The target, a nuclear transport factor 2 family protein from a Chloroflexota bacterium: MQLSGDDRTAIQDLVSRYNMAHDTDDVDGWLDTFTEDATFITGRSRREGHAELREFFLHGGERLPNVRHITYNSVFEPIEGESERVMMHSDLLVFRADDPPVLVLTRRYHDTLRRDGGEWRFERREITAD

The starting design, a minibinder of 79 residues: DEQFERDSKAALAEIAELAKQFPNFELDVEIFLKDGEPRWKAKVTAKSPALNGPEGERERRYRKAQAEAALAAHLYDGW

Predicted complex (target, then binder):
Amino acid sequence: MQLSGDDRTAIQDLVSRYNMAHDTDDVDGWLDTFTEDATFITGRSRREGHAELREFFLHGGERLPNVRHITYNSVFEPIEGESERVMMHSDLLVFRADDPPVLVLTRRYHDTLRRDGGEWRFERREITAD
Amino acid sequence: DEQFERDSKAALAEIAELAKQFPNFELDVEIFLKDGEPRWKAKVTAKSPALNGPEGERERRYRKAQAEAALAAHLYDGW
Repeated sequence: MQLSGDDRTAIQDLVSRYNMAHDTDDVDGWLDTFTEDATFITGRSRREGHAELREFFLHGGERLPNVRHITYNSVFEPIEGESERVMMHSDLLVFRADDPPVLVLTRRYHDTLRRDGGEWRFERREITAD
Repeated sequence: DEQFERDSKAALAEIAELAKQFPNFELDVEIFLKDGEPRWKAKVTAKSPALNGPEGERERRYRKAQAEAALAAHLYDGW
């Protein structure tokens, strides 16, 4: 599959909406970035579907104060025979918005994206240290 | 559970090693379960007052923030 420029822009918007929702404590905005059946994997935690993701966002996931999640270096990997799904790998940088800002950590995202109802969403998102 | 105990022990060992990079600060970490979910508390305390007036105070605040960030990197999975 070949992603259009409009697809790439929409996916970049999706990534930005995920990060902004996380950093502004917006659970509904965050959930809207995932398909209803999405798989989410962080460290040893695995969550499936919006109900478990909501519980993770509100109670399970550890939150750092005053952070900015910044995703960059997105590379797409086509899935053979698929027109509505693509894999994506990215770098994540997390800063505390102190004066001056402080880099907290870096991670990588490993994603499967699905076009669902005309919109791209995360079907699977895995965060790894490497 | 056994996984939580193993992960906590490993994290605390790494934090003890990390503390050597911030000798002017005490790094206090508590790792626990809340409703079955791993959680942590961390506190970074300067061992002595800042020197050199306002400039020294700004440098101490920045170094403290760096220590706090380094500590978080060991405890926070990112998501």

The target site combines a hydrophobic patch (Leu64, Pro100, Val102, Val104, Leu105), several arginines (Arg44, Arg47, Arg96, Arg107) and a glycine-rich stretch from His59 to Glu62. The binder meets it mainly with its second strand, second helix and closing loop. All structures and binding effects here are computed, not measured. The starting design is the current lead until a mutant improves on it.

## Mutant 1: Ala69 to Leu

Problem: Binder Ala69, in the second helix, rests against target Val104. Is Ala69 to Leu worth making?

Solution: Probably not; binding is predicted to fall. Leucine reaches target Val102 as well as Val104, but binder Tyr62 loses its hold on target Pro100 and Val102. The larger side chain may crowd out a useful neighbour.

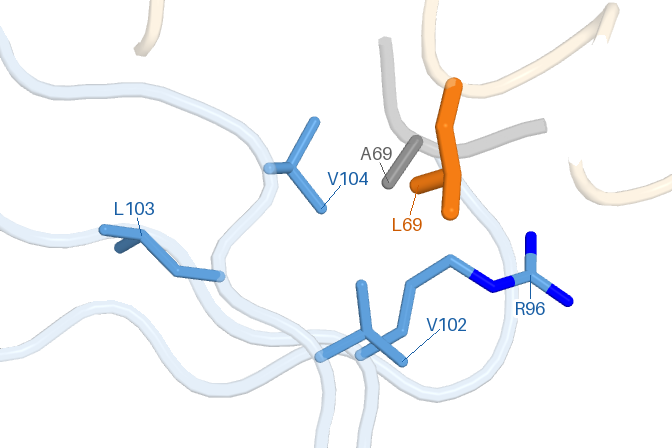
Ala69 to Leu, with the old side chain gray, the new one orange, and target residues including Val102 and Val104 blue. Only one of the repeated predictions is pictured each time, with dashes for its possible hydrogen bonds; a bond that most other predictions lack is treated as absent in the text.

## Mutant 2: Arg39 to His

Problem: Binder Arg39, in the second strand, hydrogen-bonds to the backbone of target His59. Does the design bind better with Arg39 to His?

Solution: No, predicted binding is about the same, and arginine stays. Histidine hydrogen-bonds to target Glu62 instead, apparently an even trade.

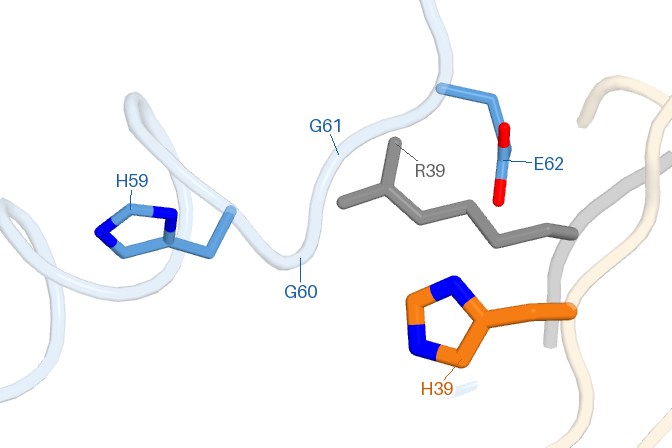
Arg39 to His, beside target His59 through Glu62.

## Mutant 3: Glu68 to Gln

Problem: Binder Glu68, in the second helix, forms a salt bridge with target Arg96. Would Glu68 to Gln tighten or loosen the grip?

Solution: Loosen it, by prediction. The mutant cannot be placed reliably on the target, so its contacts are unknown. Glutamine has nearly the shape of glutamate but is neutral, suggesting that the charge matters.

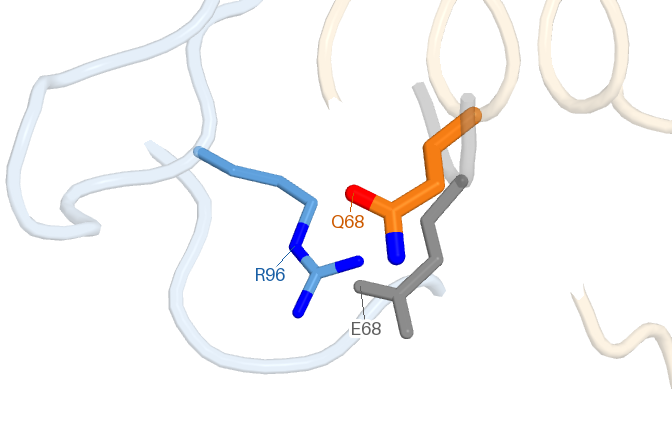
Glu68 to Gln, beside target Arg96.

## Mutant 4: Glu68 to Lys

Problem: The current lead still pairs its Glu68 with target Arg96. Is Glu68 to Lys worthwhile?

Solution: Probably not; weaker binding is expected, again without a trustworthy model of the complex. Lysine would put a positive charge opposite the arginine, and both replacements point to a need for an acid here.

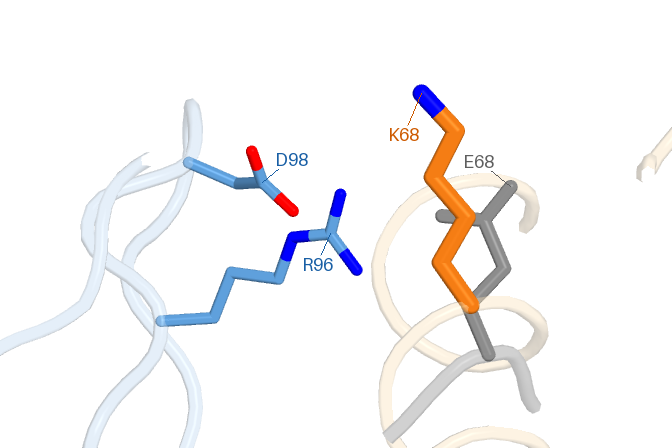
Glu68 to Lys, near target Arg96 and Asp98.

## Mutant 5: Tyr76 to Asn

Problem: Binder Tyr76, in the closing loop, lies against target Glu62, Leu64 and Leu105, and its backbone hydrogen-bonds to target Arg107. Does Tyr76 to Asn improve binding?

Solution: Yes, predicted binding is better, and this mutant becomes the current lead. Asn76 keeps the backbone bond and adds a hydrogen bond to the backbone of target Glu62. Binder Arg39 now touches that glutamate, while binder Trp79 loses its bond to it. Binder Asp77 also gains a hydrogen bond to target Thr42. A smaller polar residue may let the loop settle better.

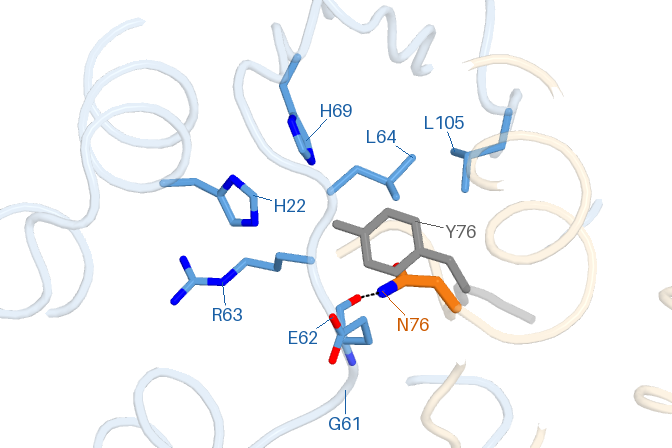
Tyr76 to Asn, among target residues including Glu62, Leu64 and Leu105.

## Mutant 6: Thr45 to Arg

Problem: Binder Thr45, in the second strand, has no lasting contact with the target. Would Thr45 to Arg tighten or loosen the grip?

Solution: Neither, the prediction suggests, so threonine stays. Binder Gly36 gains a backbone hydrogen bond to target Arg44, but the new arginine seems too distant to engage.

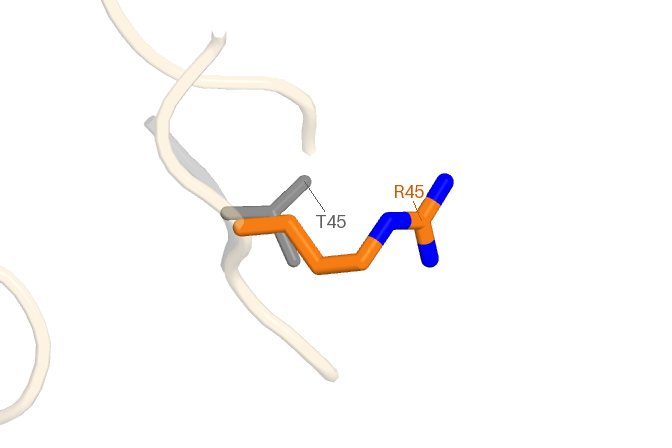
Thr45 to Arg, with no target residue near enough to show.

## Mutant 7: Arg39 to Tyr

Problem: In the current lead, binder Arg39 hydrogen-bonds to the backbone of target Gly60, touches target Gly61 and forms a salt bridge with target Glu62. Is Arg39 to Tyr worth making?

Solution: Probably not; binding is predicted to fall sharply. Tyrosine touches target Gly60 and bonds to the backbone of target His59, but the salt bridge disappears. Since histidine is tolerated in the starting design, the cause may be the bulkier ring or the missing polar link to target Glu62, more than charge alone.

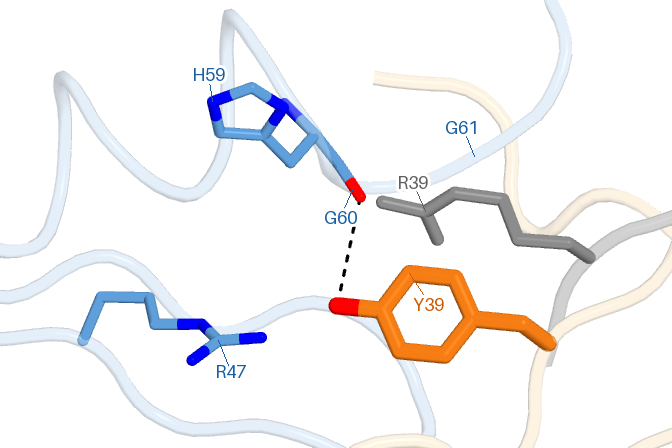
Arg39 to Tyr near target Arg47, His59 and Gly60, with the old binder laid onto the new pose.

## Mutant 8: Asn76 to Asp

Problem: Binder Asn76 hydrogen-bonds to the backbone of target Glu62 and, through its own backbone, to target Arg107. Does the design bind better with Asn76 to Asp?

Solution: No, computed binding is about the same, and asparagine stays. Aspartate keeps only the bond to target Arg107, while binder Gly78 gains a backbone bond to target His69. The earlier gain may therefore owe more to replacing tyrosine with something small than to one hydrogen bond.

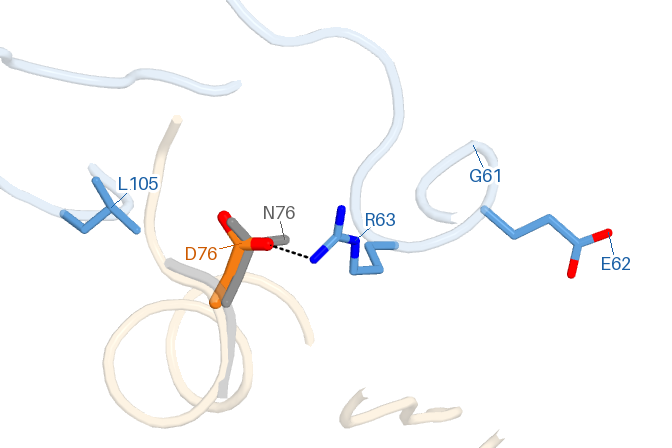
Asn76 to Asp, near target Gly61, Glu62, Arg63 and Leu105.

## Mutant 9: Ala72 to Trp

Problem: Binder Ala72, in the second helix, touches target Leu64. Would Ala72 to Trp tighten or loosen the grip?

Solution: It is predicted to loosen it. Tryptophan spreads over target Leu64, Val94, Val104 and Leu105 and bonds to the backbone of target Glu62. Meanwhile, binder Asp77 leaves target Thr42 and forms a salt bridge with target Arg107. The contacts do not clearly explain the loss, though the bulk may disturb the closing loop.

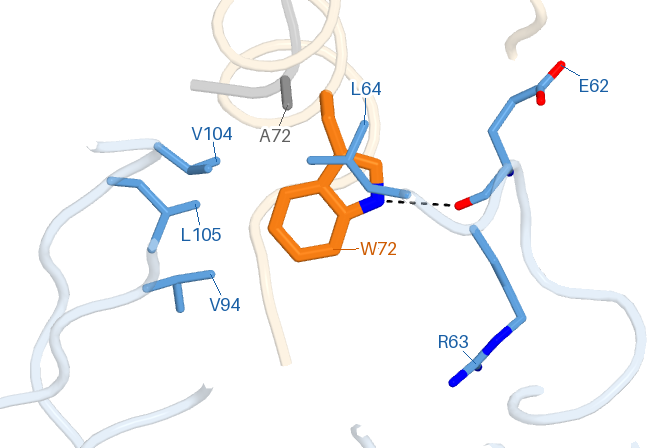
Ala72 to Trp, among target residues including Leu64, Val94, Val104 and Leu105.

## Mutant 10: Tyr62 to Asp

Problem: Binder Tyr62, in the second helix, leans on target Pro100 and Val102. Is Tyr62 to Asp worthwhile?

Solution: Probably not; a large drop in binding is predicted. Aspartate holds no stable contact with the target. A short, charged side chain is probably a poor substitute for an aromatic ring on this nonpolar surface.

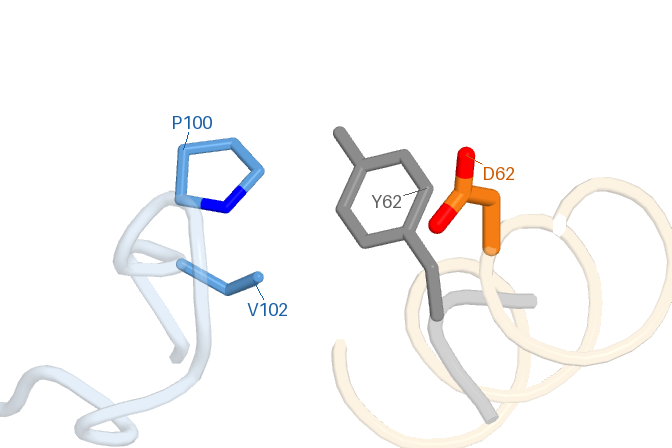
Tyr62 to Asp, beside target Pro100 and Val102.

## Mutant 11: Glu37 to Leu

Problem: Binder Glu37, in the second strand, forms a salt bridge with target Arg47 and touches target Gly60. Does Glu37 to Leu improve binding?

Solution: No, predicted binding is far worse, and the binder's placement becomes uncertain. Leucine cannot form a salt bridge, so the mutation likely removes an important anchor.

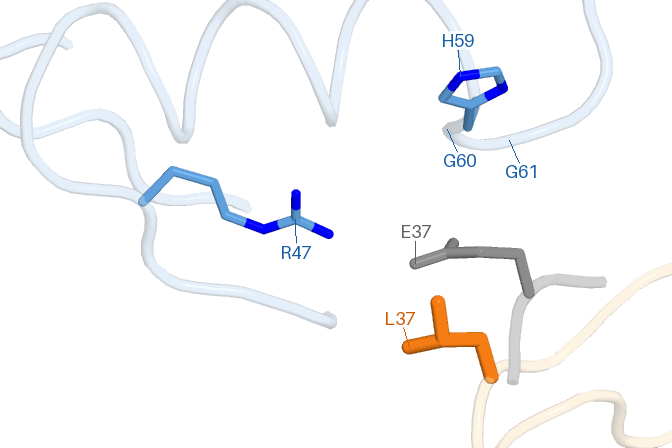
Glu37 to Leu near target Arg47 and Gly60, with the mutant laid onto the earlier design's pose.

## Mutant 12: Gly78 to Met

Problem: Binder Gly78, in the closing loop, only grazes target His69, Leu92, Leu105, Arg107 and Tyr109. Would Gly78 to Met tighten or loosen the grip?

Solution: Loosen it greatly, by prediction, with no dependable bound structure to inspect. There may be no room for methionine, or the loop may need a backbone shape that favors glycine.

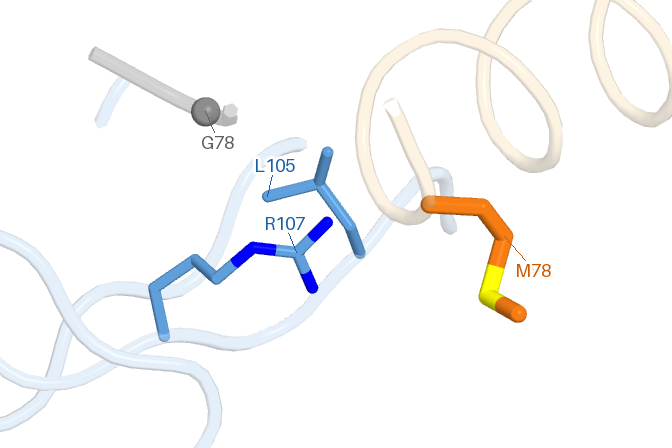
Gly78 to Met near target Leu105 and Arg107, with the mutant laid onto the earlier design's pose.

## Mutant 13: Trp40 to Phe

Problem: Binder Trp40, in the second strand, rests against target Glu62. Is Trp40 to Phe worth making?

Solution: Probably, yes. A gain in binding is predicted, and this mutant, which retains Asn76, becomes the current lead. Phenylalanine touches both target Glu62 and Leu64, although binder Arg39 no longer lies against that glutamate. The smaller ring may fit more snugly beside the hydrophobic leucine.

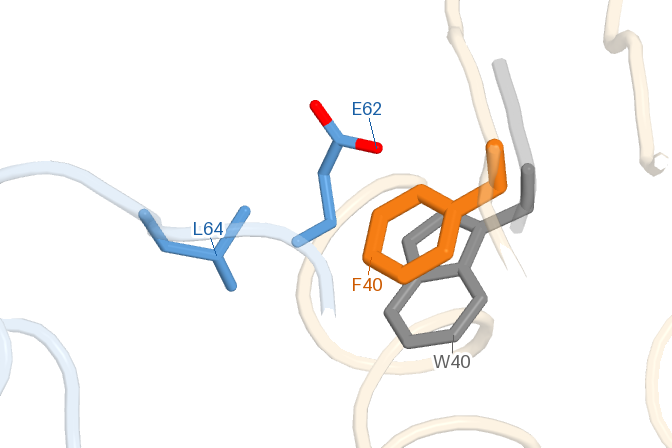
Trp40 to Phe, beside target Glu62 and Leu64.

## Mutant 14: Thr45 to Arg again

Problem: Binder Thr45 still makes no consistent target contact. Does the current lead, now carrying Phe40, bind better with Thr45 to Arg?

Solution: No, expected binding is about the same, and threonine stays. Arginine again finds no lasting partner on the target.

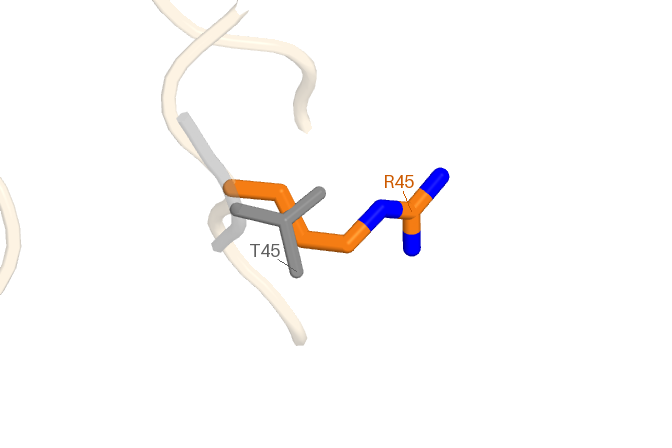
Thr45 to Arg, with no target residue close enough to draw.

## Mutant 15: Lys43 to Thr

Problem: Binder Lys43, also in the second strand, has no regular partner on the target. Would Lys43 to Thr tighten or loosen the grip?

Solution: Likely neither; no change is predicted, and lysine stays. Threonine does not engage either, suggesting that this position lies outside the interface.

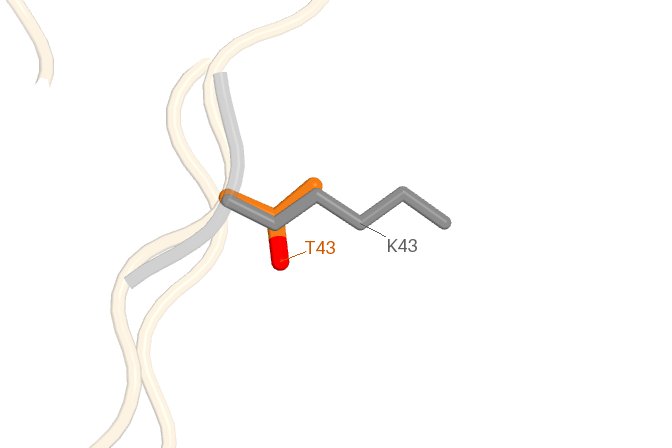
Lys43 to Thr, with no target residue near enough to appear.

## Mutant 16: Asn24 to Gly

Problem: Binder Asn24 sits in a loop without sustained target contact. Is Asn24 to Gly worthwhile?

Solution: Probably not; binding is predicted to fall steeply. Glycine does not engage the target either, but the binder shifts. Despite some new contacts, binder Arg39, Phe40 and Gln66 lose touch with target Gly61, Leu64 and Val102, respectively. The effect seems indirect, perhaps arising from a more flexible loop.

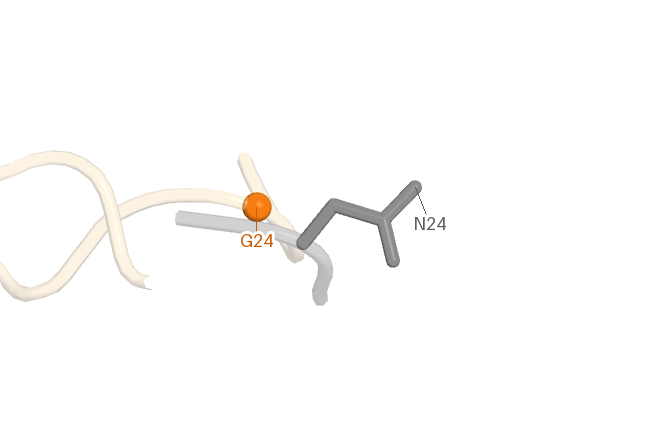
Asn24 to Gly, with the old binder laid onto the new pose and no target residue near enough to show.

## The final design

The best design carries Tyr76 to Asn and Trp40 to Phe, and is predicted to bind far better than the starting design, with a confidently modelled interface.

Its sequence: DEQFERDSKAALAEIAELAKQFPNFELDVEIFLKDGEPRFKAKVTAKSPALNGPEGERERRYRKAQAEAALAAHLNDGW

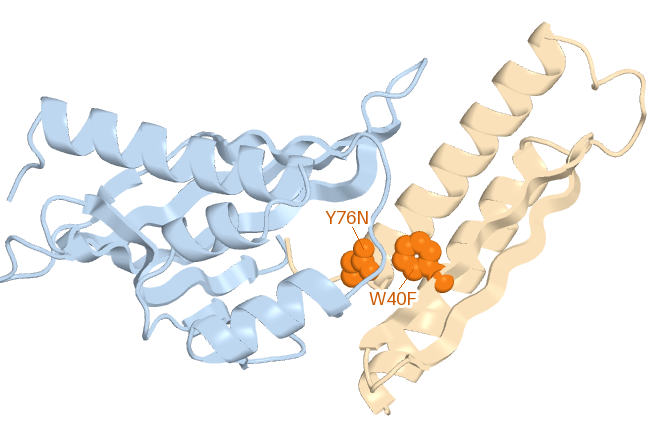
The whole final complex, with the target pale blue, the binder pale orange, and binder side chains Phe40 and Asn76 as orange spheres.

## What the target wants

The predictions favor acidic side chains at binder positions 37 and 68, facing target Arg47 and Arg96, and a ring such as tyrosine at binder position 62, over target Pro100 and Val102. Around target Glu62 and Leu64, they favor a binder with phenylalanine over tryptophan at 40, a small polar residue (asparagine or aspartate) at 76, and arginine or possibly histidine, but not tyrosine, at 39.

In the final model, binder Asp7 and Asp77 also pair with target Arg44, and binder Trp79 lies against target His69, Val94, Val104 and Leu105, though no mutant tests these binder residues.

The predictions argue against bulk at binder Ala69, Ala72 and Gly78, even where it adds contacts. The mutations tried at binder positions 43 and 45 make little difference, but a position away from the interface can still matter: glycine at binder position 24 is best avoided.